# Shaping a minibinder against a halobacterial output domain

The starting design is a 70-residue minibinder that lays a strand and a helix against its target, a halobacterial output domain-containing protein from Halobacterium. All structures and binding effects described here are computed, not measured.

Target sequence: MSDAPPSVRISDKVSANAGCDVVELPPLYDAIDPEQLDSLVETMTDGAVSFRYTGHDITVTSDGTVTLSDQPQQPDSPEVRNSDGAQ

Starting binder: PTITGRIKVNKKFTVEFPAKSPEELEKIAPHILPLVRSFLKKQGEENAEERLASVRSEIESIIEEFRRSN

A model of the two together, with the target as the first chain:
Amino acid sequence: MSDAPPSVRISDKVSANAGCDVVELPPLYDAIDPEQLDSLVETMTDGAVSFRYTGHDITVTSDGTVTLSDQPQQPDSPEVRNSDGAQ
Amino acid sequence: PTITGRIKVNKKFTVEFPAKSPEELEKIAPHILPLVRSFLKKQGEENAEERLASVRSEIESIIEEFRRSN
Repeated sequence: MSDAPPSVRISDKVSANAGCDVVELPPLYDAIDPEQLDSLVETMTDGAVSFRYTGHDITVTSDGTVTLSDQPQQPDSPEVRNSDGAQ
Repeated sequence: PTITGRIKVNKKFTVEFPAKSPEELEKIAPHILPLVRSFLKKQGEENAEERLASVRSEIESIIEEFRRSN
């Protein structure tokens, strides 16, 4: 069975987080091209794409996992992802 | 040094990928660049081409660095 493309998973995740129907959200394509996003994520063997949509940081990993951040700051992740001194 | 490559287009858009795999980056770069371009145009960036060229240069630099390290 085919899984939903990353762009659809993003809309589903955001609408569920907001407690509304997906049709009530701003169109995803206003923030990022969904076809191109799907193509990139599906081509990656390893990696992630992050962008802001609806006031959240959206992260899509290469395996199709979508994560939303309600907090723009991530103080407990000093690094793995933000080696502040390593930038 | 960073093991994971990161292309930060601006505060609102980042692509992360394994920096130890220049073949992987060469494979995904044709998908990254159009997405970056369309994202910047949707933001209304007048300098979208300039920013895109900067992203392209960053990708090429990462690939070159890996080739020199071997």

The binder's second strand and the loop before it pair with a target strand: K12, T14 and E16 form backbone hydrogen bonds with target R52, S50 and A48. The binder's first helix rests I28, H31, I32 and L35 on the surface around target L40. Near one end of that helix, E24 hydrogen-bonds to target T45; near the other, K42 bonds to the backbone of target Y29.

Each variant makes swaps in the baseline, the best design so far, and is compared with it. Residues belong to the binder unless marked as the target's.

## The first helix and its neighboring strand

Problem: What does E24K+L35D+K42R do along the first helix?

Solution: It is predicted to bind far worse, and no reliable pose emerges. In the baseline, L35 nestles among target I32, Q36, L37 and L40. Burying a charged aspartate in that mostly oily patch is probably costly, though the other swaps may also disturb the bonds to target T45 and Y29.

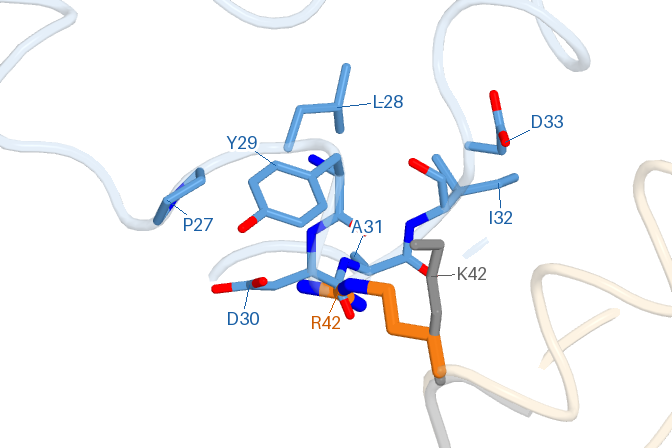
K42R near target Y29, D30 and D33, with the variant laid onto the earlier pose, the old side chain gray, the new one orange and target residues blue. In every panel, a dashed line is a polar contact in that particular model; the discussion ignores those that don't recur across predictions.

Problem: How does I28M+L35M+K42F fare on the same helix?

Solution: The calculation strongly disfavors it. M35 keeps leucine's partners, and M28 trades target T43 for target L40. F42 loses the bond to target Y29 and touches only target D30. That loss may matter, as may replacing branched side chains with flexible methionines.

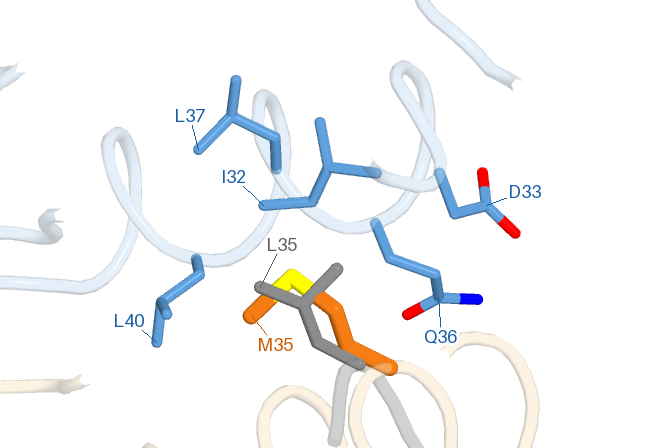
L35M beside target I32, Q36, L37 and L40.

Problem: What comes of F13M+I28T, in the strand and helix respectively?

Solution: Predicted binding is about unchanged, so the baseline stays. F13's packing against target I32 and V49 fades to glancing contact, as does I28's against target T43 and M44. E24 also loses its bond to the backbone of target T45. These contacts appear dispensable here.

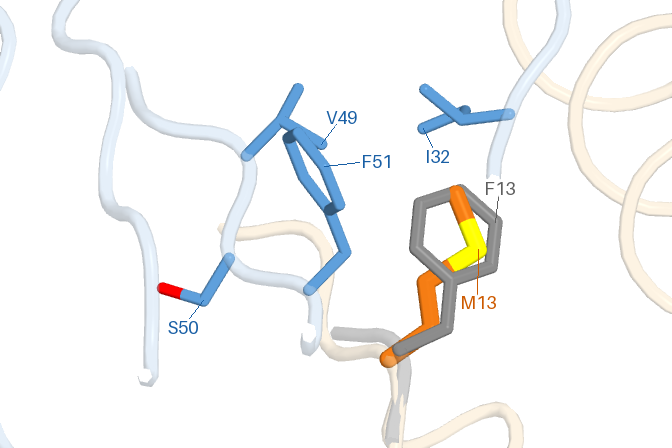
F13M near target I32, V49 and F51.

Problem: Where does K12E+I28V+K42H land?

Solution: This variant is predicted to bind worse. E12 retains the backbone bond to target R52, but the smaller V28 lets go of target M44, and E24 loses its bond to the backbone of target T45. H42 touches only target D30, perhaps lacking lysine's reach toward target Y29.

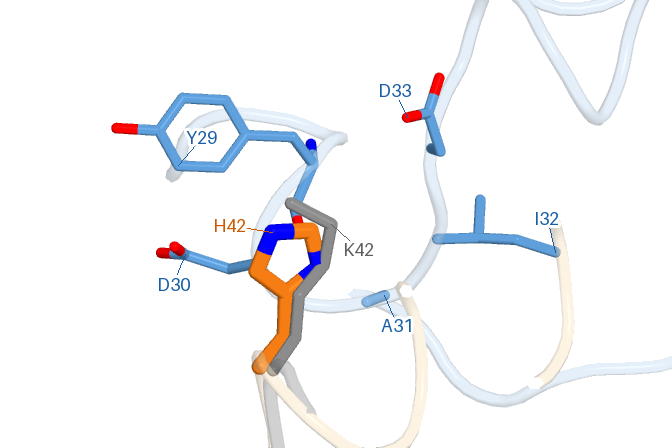
K42H beside target Y29, D30 and D33.

Problem: What happens with F13N+K42F?

Solution: It is disfavored. The small, polar N13 only grazes the target strand, and neighboring K12 loses its backbone bond to target R52. F42 lies along target Y29 through D33, but its ring cannot donate lysine's hydrogen bond. New contacts, P34 with target Q36 and F39 with target F51, apparently do not compensate.

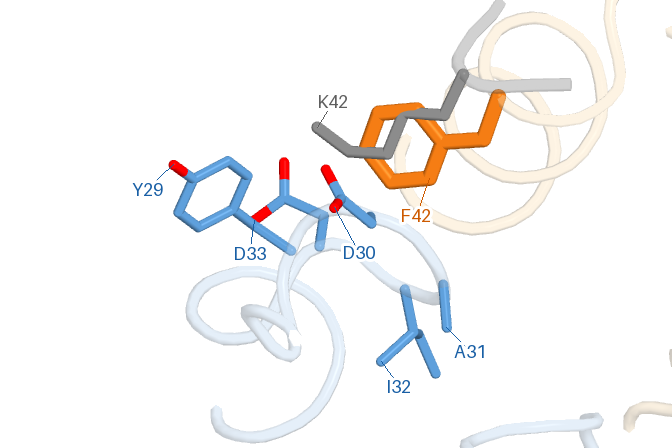
K42F along target Y29 through D33.

Problem: How do the charge reversals K12E+E50R affect the design?

Solution: The prediction hardly moves, and neither is kept. Position 12 still rests against target R52 and bonds to it through the backbone, which may explain why its charge matters little. Position 50, on the second helix, has no lasting target contact in either form.

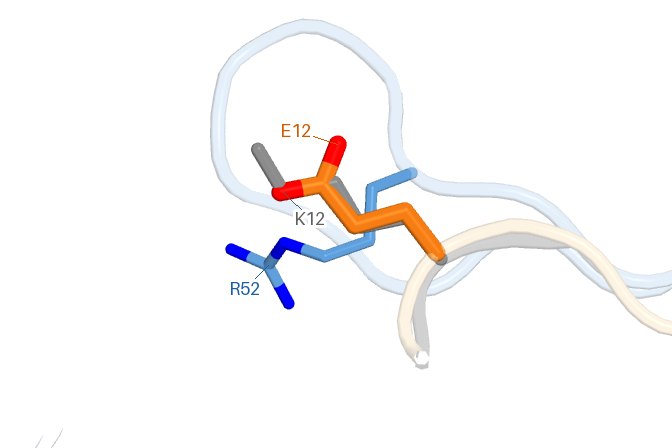
K12E beside target R52, with the old binder laid onto the new pose.

Problem: What follows from R6Q+L35K?

Solution: Predicted binding is far worse, with no dependable placement of the binder. R6, on the first strand, has no stable target contact to lose. Suspicion therefore falls on K35, which brings a charge to the patch formed by target I32, L37 and L40.

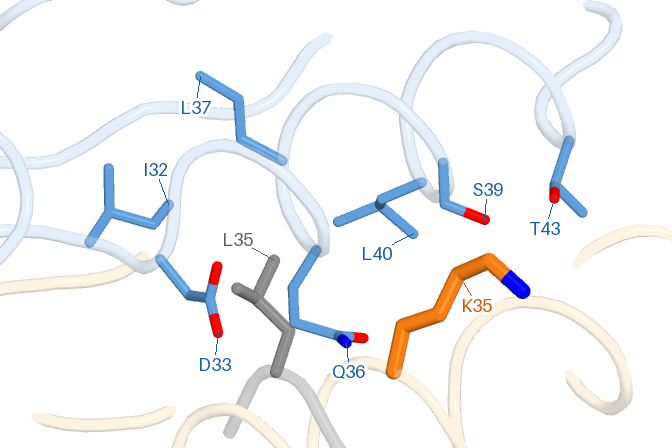
L35K with target I32, Q36, L37 and L40.

## The strand edge and the helix flanks

Problem: What is the effect of P18T+H31K+F39T?

Solution: The calculation favors it, and it becomes the baseline. Unlike proline, T18 has a backbone NH, and the strand pairing now extends to target D46. K31 keeps histidine's contacts with target L40 and T43 and adds a hydrogen bond to target S39. T39, like F39, only brushes the target. These gains plausibly outweigh what is lost: E24's bond to the backbone of target T45, and the packing of K27 and I28 against target T43. No swap can be credited alone.

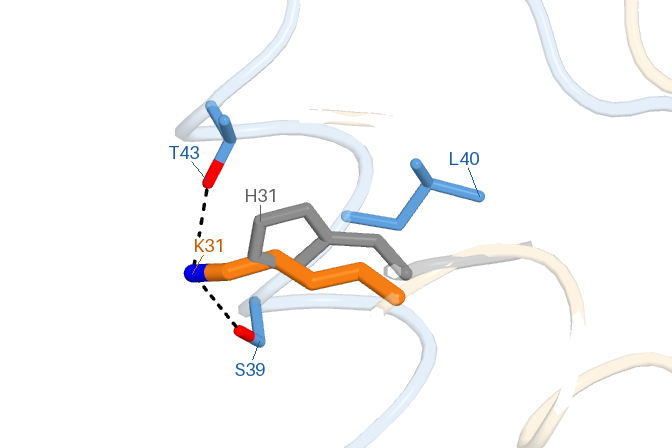
H31K beside target S39, L40 and T43.

Problem: How does F13M+K27R compare with this baseline?

Solution: It is predicted to bind better, and both swaps carry forward. F13 rests on target V49, whereas M13 only skims target V49, S50 and F51. Position 27 grazes target T43 before and after. The contacts do not explain the gain.

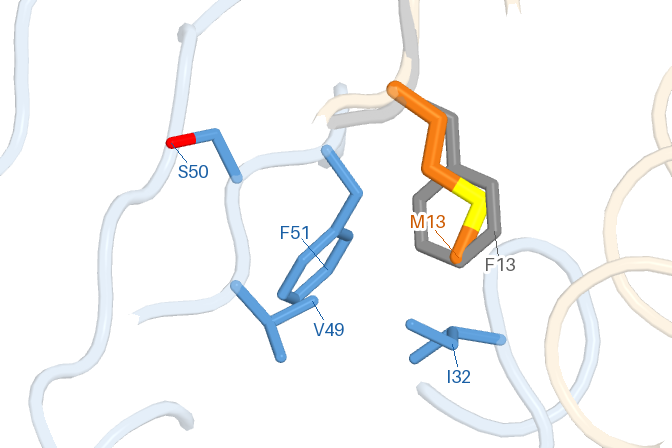
F13M beside target V49, S50 and F51.

Problem: What do the conservative swaps I32L+K42R bring?

Solution: Predicted binding worsens. Binder position 32 stays on target L40, while V15 gains contact with target V49 and L35 with target L40. R42 keeps the bond to target Y29 and adds a salt bridge to target D33, but no longer packs against target Y29 and A31. Arginine's broad tip may fit less well than lysine's.

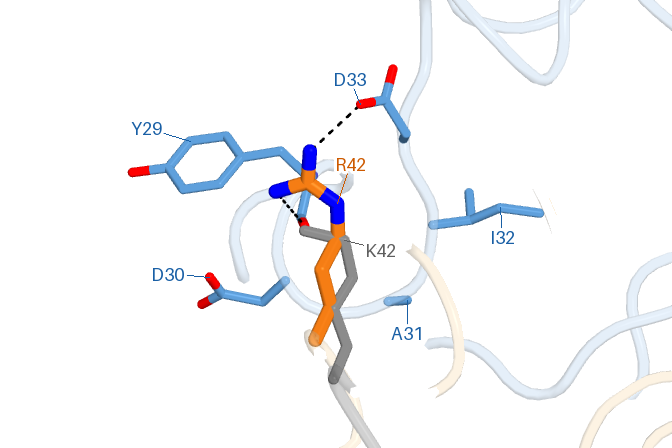
K42R near target Y29, A31 and D33.

Problem: How is K20Y+E24T+K31L received?

Solution: It comes out about level and is not adopted. T24 drops the bond to target T45, and L31 keeps packing against target L40 and T43 but cannot form lysine's hydrogen bonds. In the loop, Y20 settles against target T45 and bonds to target D46, possibly offsetting those losses.

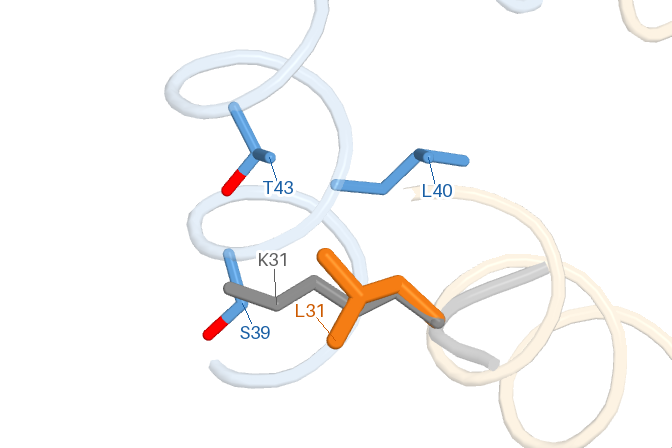
K31L beside target S39, L40 and T43.

## The helix face and its surroundings

Problem: What results from K12N+I28T+L35P?

Solution: The variant is heavily disfavored, and the binder shifts position. P35 loses target I32 and L37, T28 leaves target M44, and K31 loses its hydrogen bonds. N12 keeps only the backbone bond to target R52. Proline probably distorts the helix, and new packing by M13 and T39 seems insufficient to make up for it.

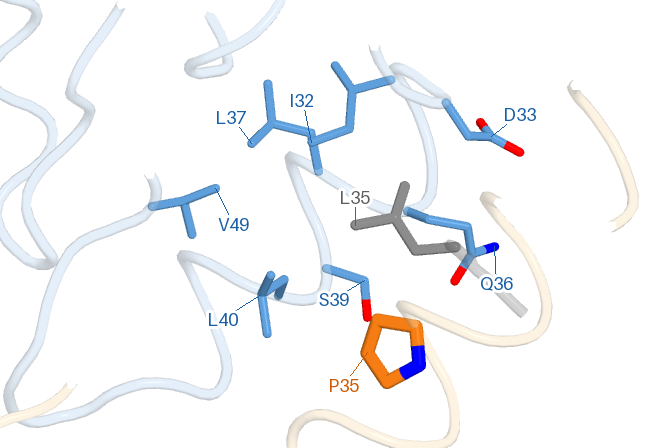
L35P among target I32, Q36, L37 and L40.

Problem: Does A19V+I32L change the picture?

Solution: The calculation sees little difference, so the baseline stands. Position 19, on the second strand, stays off the target, and L32 holds target L40 as isoleucine does. The extra V15 and L35 contacts seen with I32L+K42R return, suggesting that arginine accounts for that earlier decline.

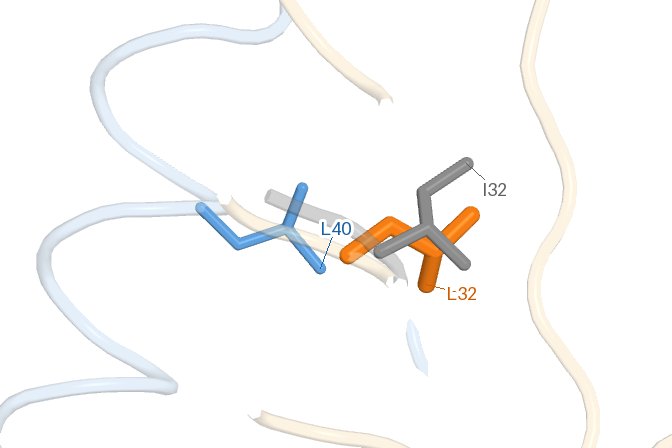
Binder I32L against target L40, with the old binder laid onto the new pose.

Problem: And what of K42R+F66V?

Solution: It is predicted to bind worse. R42 again forms a salt bridge with target D33 and loses target A31. Position 66, on the second helix, makes no lasting target contact, though shrinking it could affect the fold. The repeated decline suggests that a salt bridge does not make up for lysine's fit.

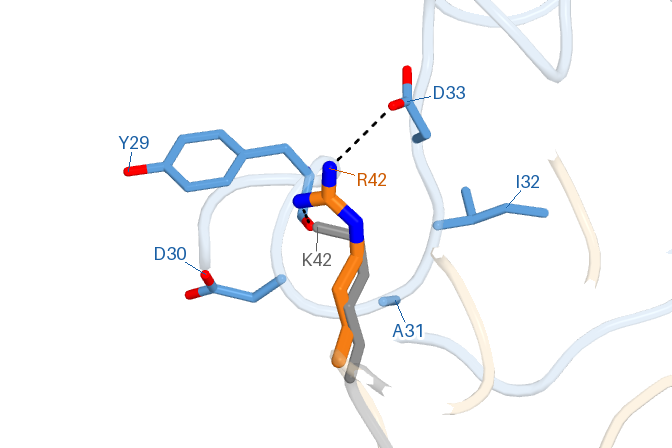
K42R alongside target Y29, D30, A31 and D33.

Problem: How does K12E+I28D+L35S turn out?

Solution: Computed binding falls sharply, and the pose moves. E12 keeps its backbone bond, while D28 exchanges packing against target M44 for a hydrogen bond to target T45, which E24 releases. S35 loses target I32 and L37, and K31 loses its bond to target S39. Serine is probably too small and polar to replace leucine.

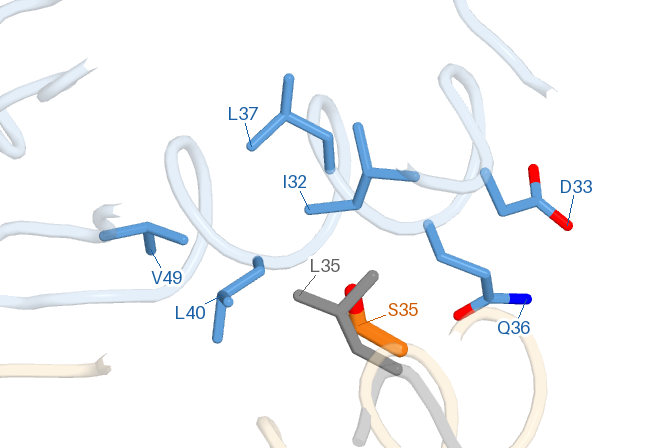
L35S among target I32, Q36, L37 and L40.

Problem: What does A19V+S69A do?

Solution: It leaves predicted binding much the same and is not carried forward. Neither position 19 nor position 69, at the end of the second helix, engages the target steadily before or after.

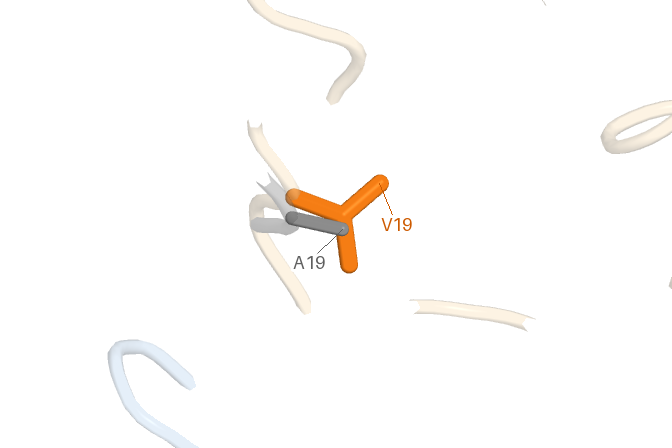
A19V, with no target residue near enough to draw.

Problem: How do the larger side chains of T18F+I28Y+L35R fare?

Solution: They are strongly disfavored, and the calculation finds no trustworthy pose. In the baseline, T18 meets target D46, I28 meets target M44, and L35 covers target I32 and L37. A charge at position 35 is again a likely cause, although the new rings could also crowd the interface.

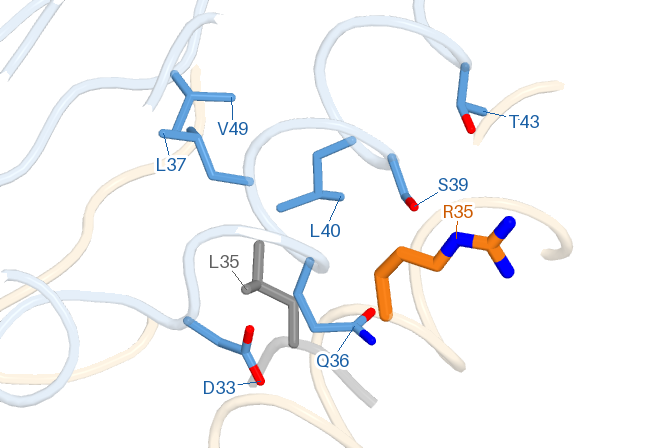
L35R with target Q36, L37 and L40.

## The whole interface

The best design carries F13M+P18T+K27R+H31K+F39T and is predicted to bind far better than the start.

Final binder: PTITGRIKVNKKMTVEFTAKSPEELERIAPKILPLVRSTLKKQGEENAEERLASVRSEIESIIEEFRRSN

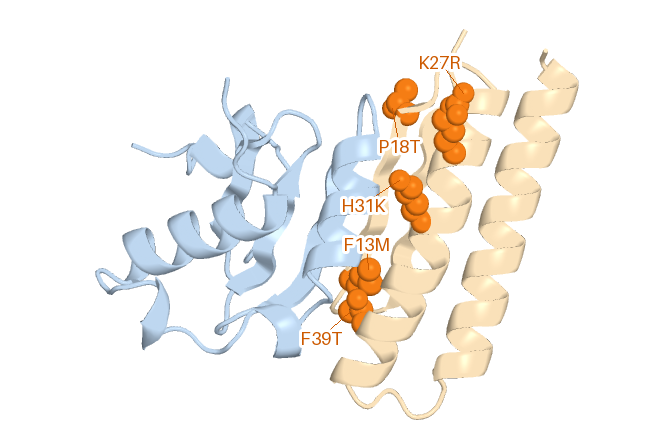
The final complex, with the target pale blue, the binder pale orange and side chains that differ from the start as orange spheres.

The predictions favor a binder that pairs with the target's strand while covering the adjacent helix. Positions 12, 14, 16 and 18 supply backbone bonds to target R52, S50, A48 and D46, which argues for a strand-friendly residue such as threonine at 18, rather than proline. Position 13 accepts methionine or phenylalanine.

On the binder's helix, the favored pattern is leucine at 35, against target I32, Q36 and L37, and lysine at 42, reaching the backbone of target Y29. Isoleucine at 28 and isoleucine or leucine at 32 cover target M44 and L40. Polar E24, K31 and S38 add hydrogen bonds around the edge, though those of E24 and K31 appear replaceable.

The predictions argue most against a charge, a small polar residue or proline at 35, and even the methionine variant fares badly. Every variant with arginine, histidine or phenylalanine at 42 is also disfavored. Those swaps always come with others, so the blame is inferred, but the consistent pattern favors keeping L35 and K42.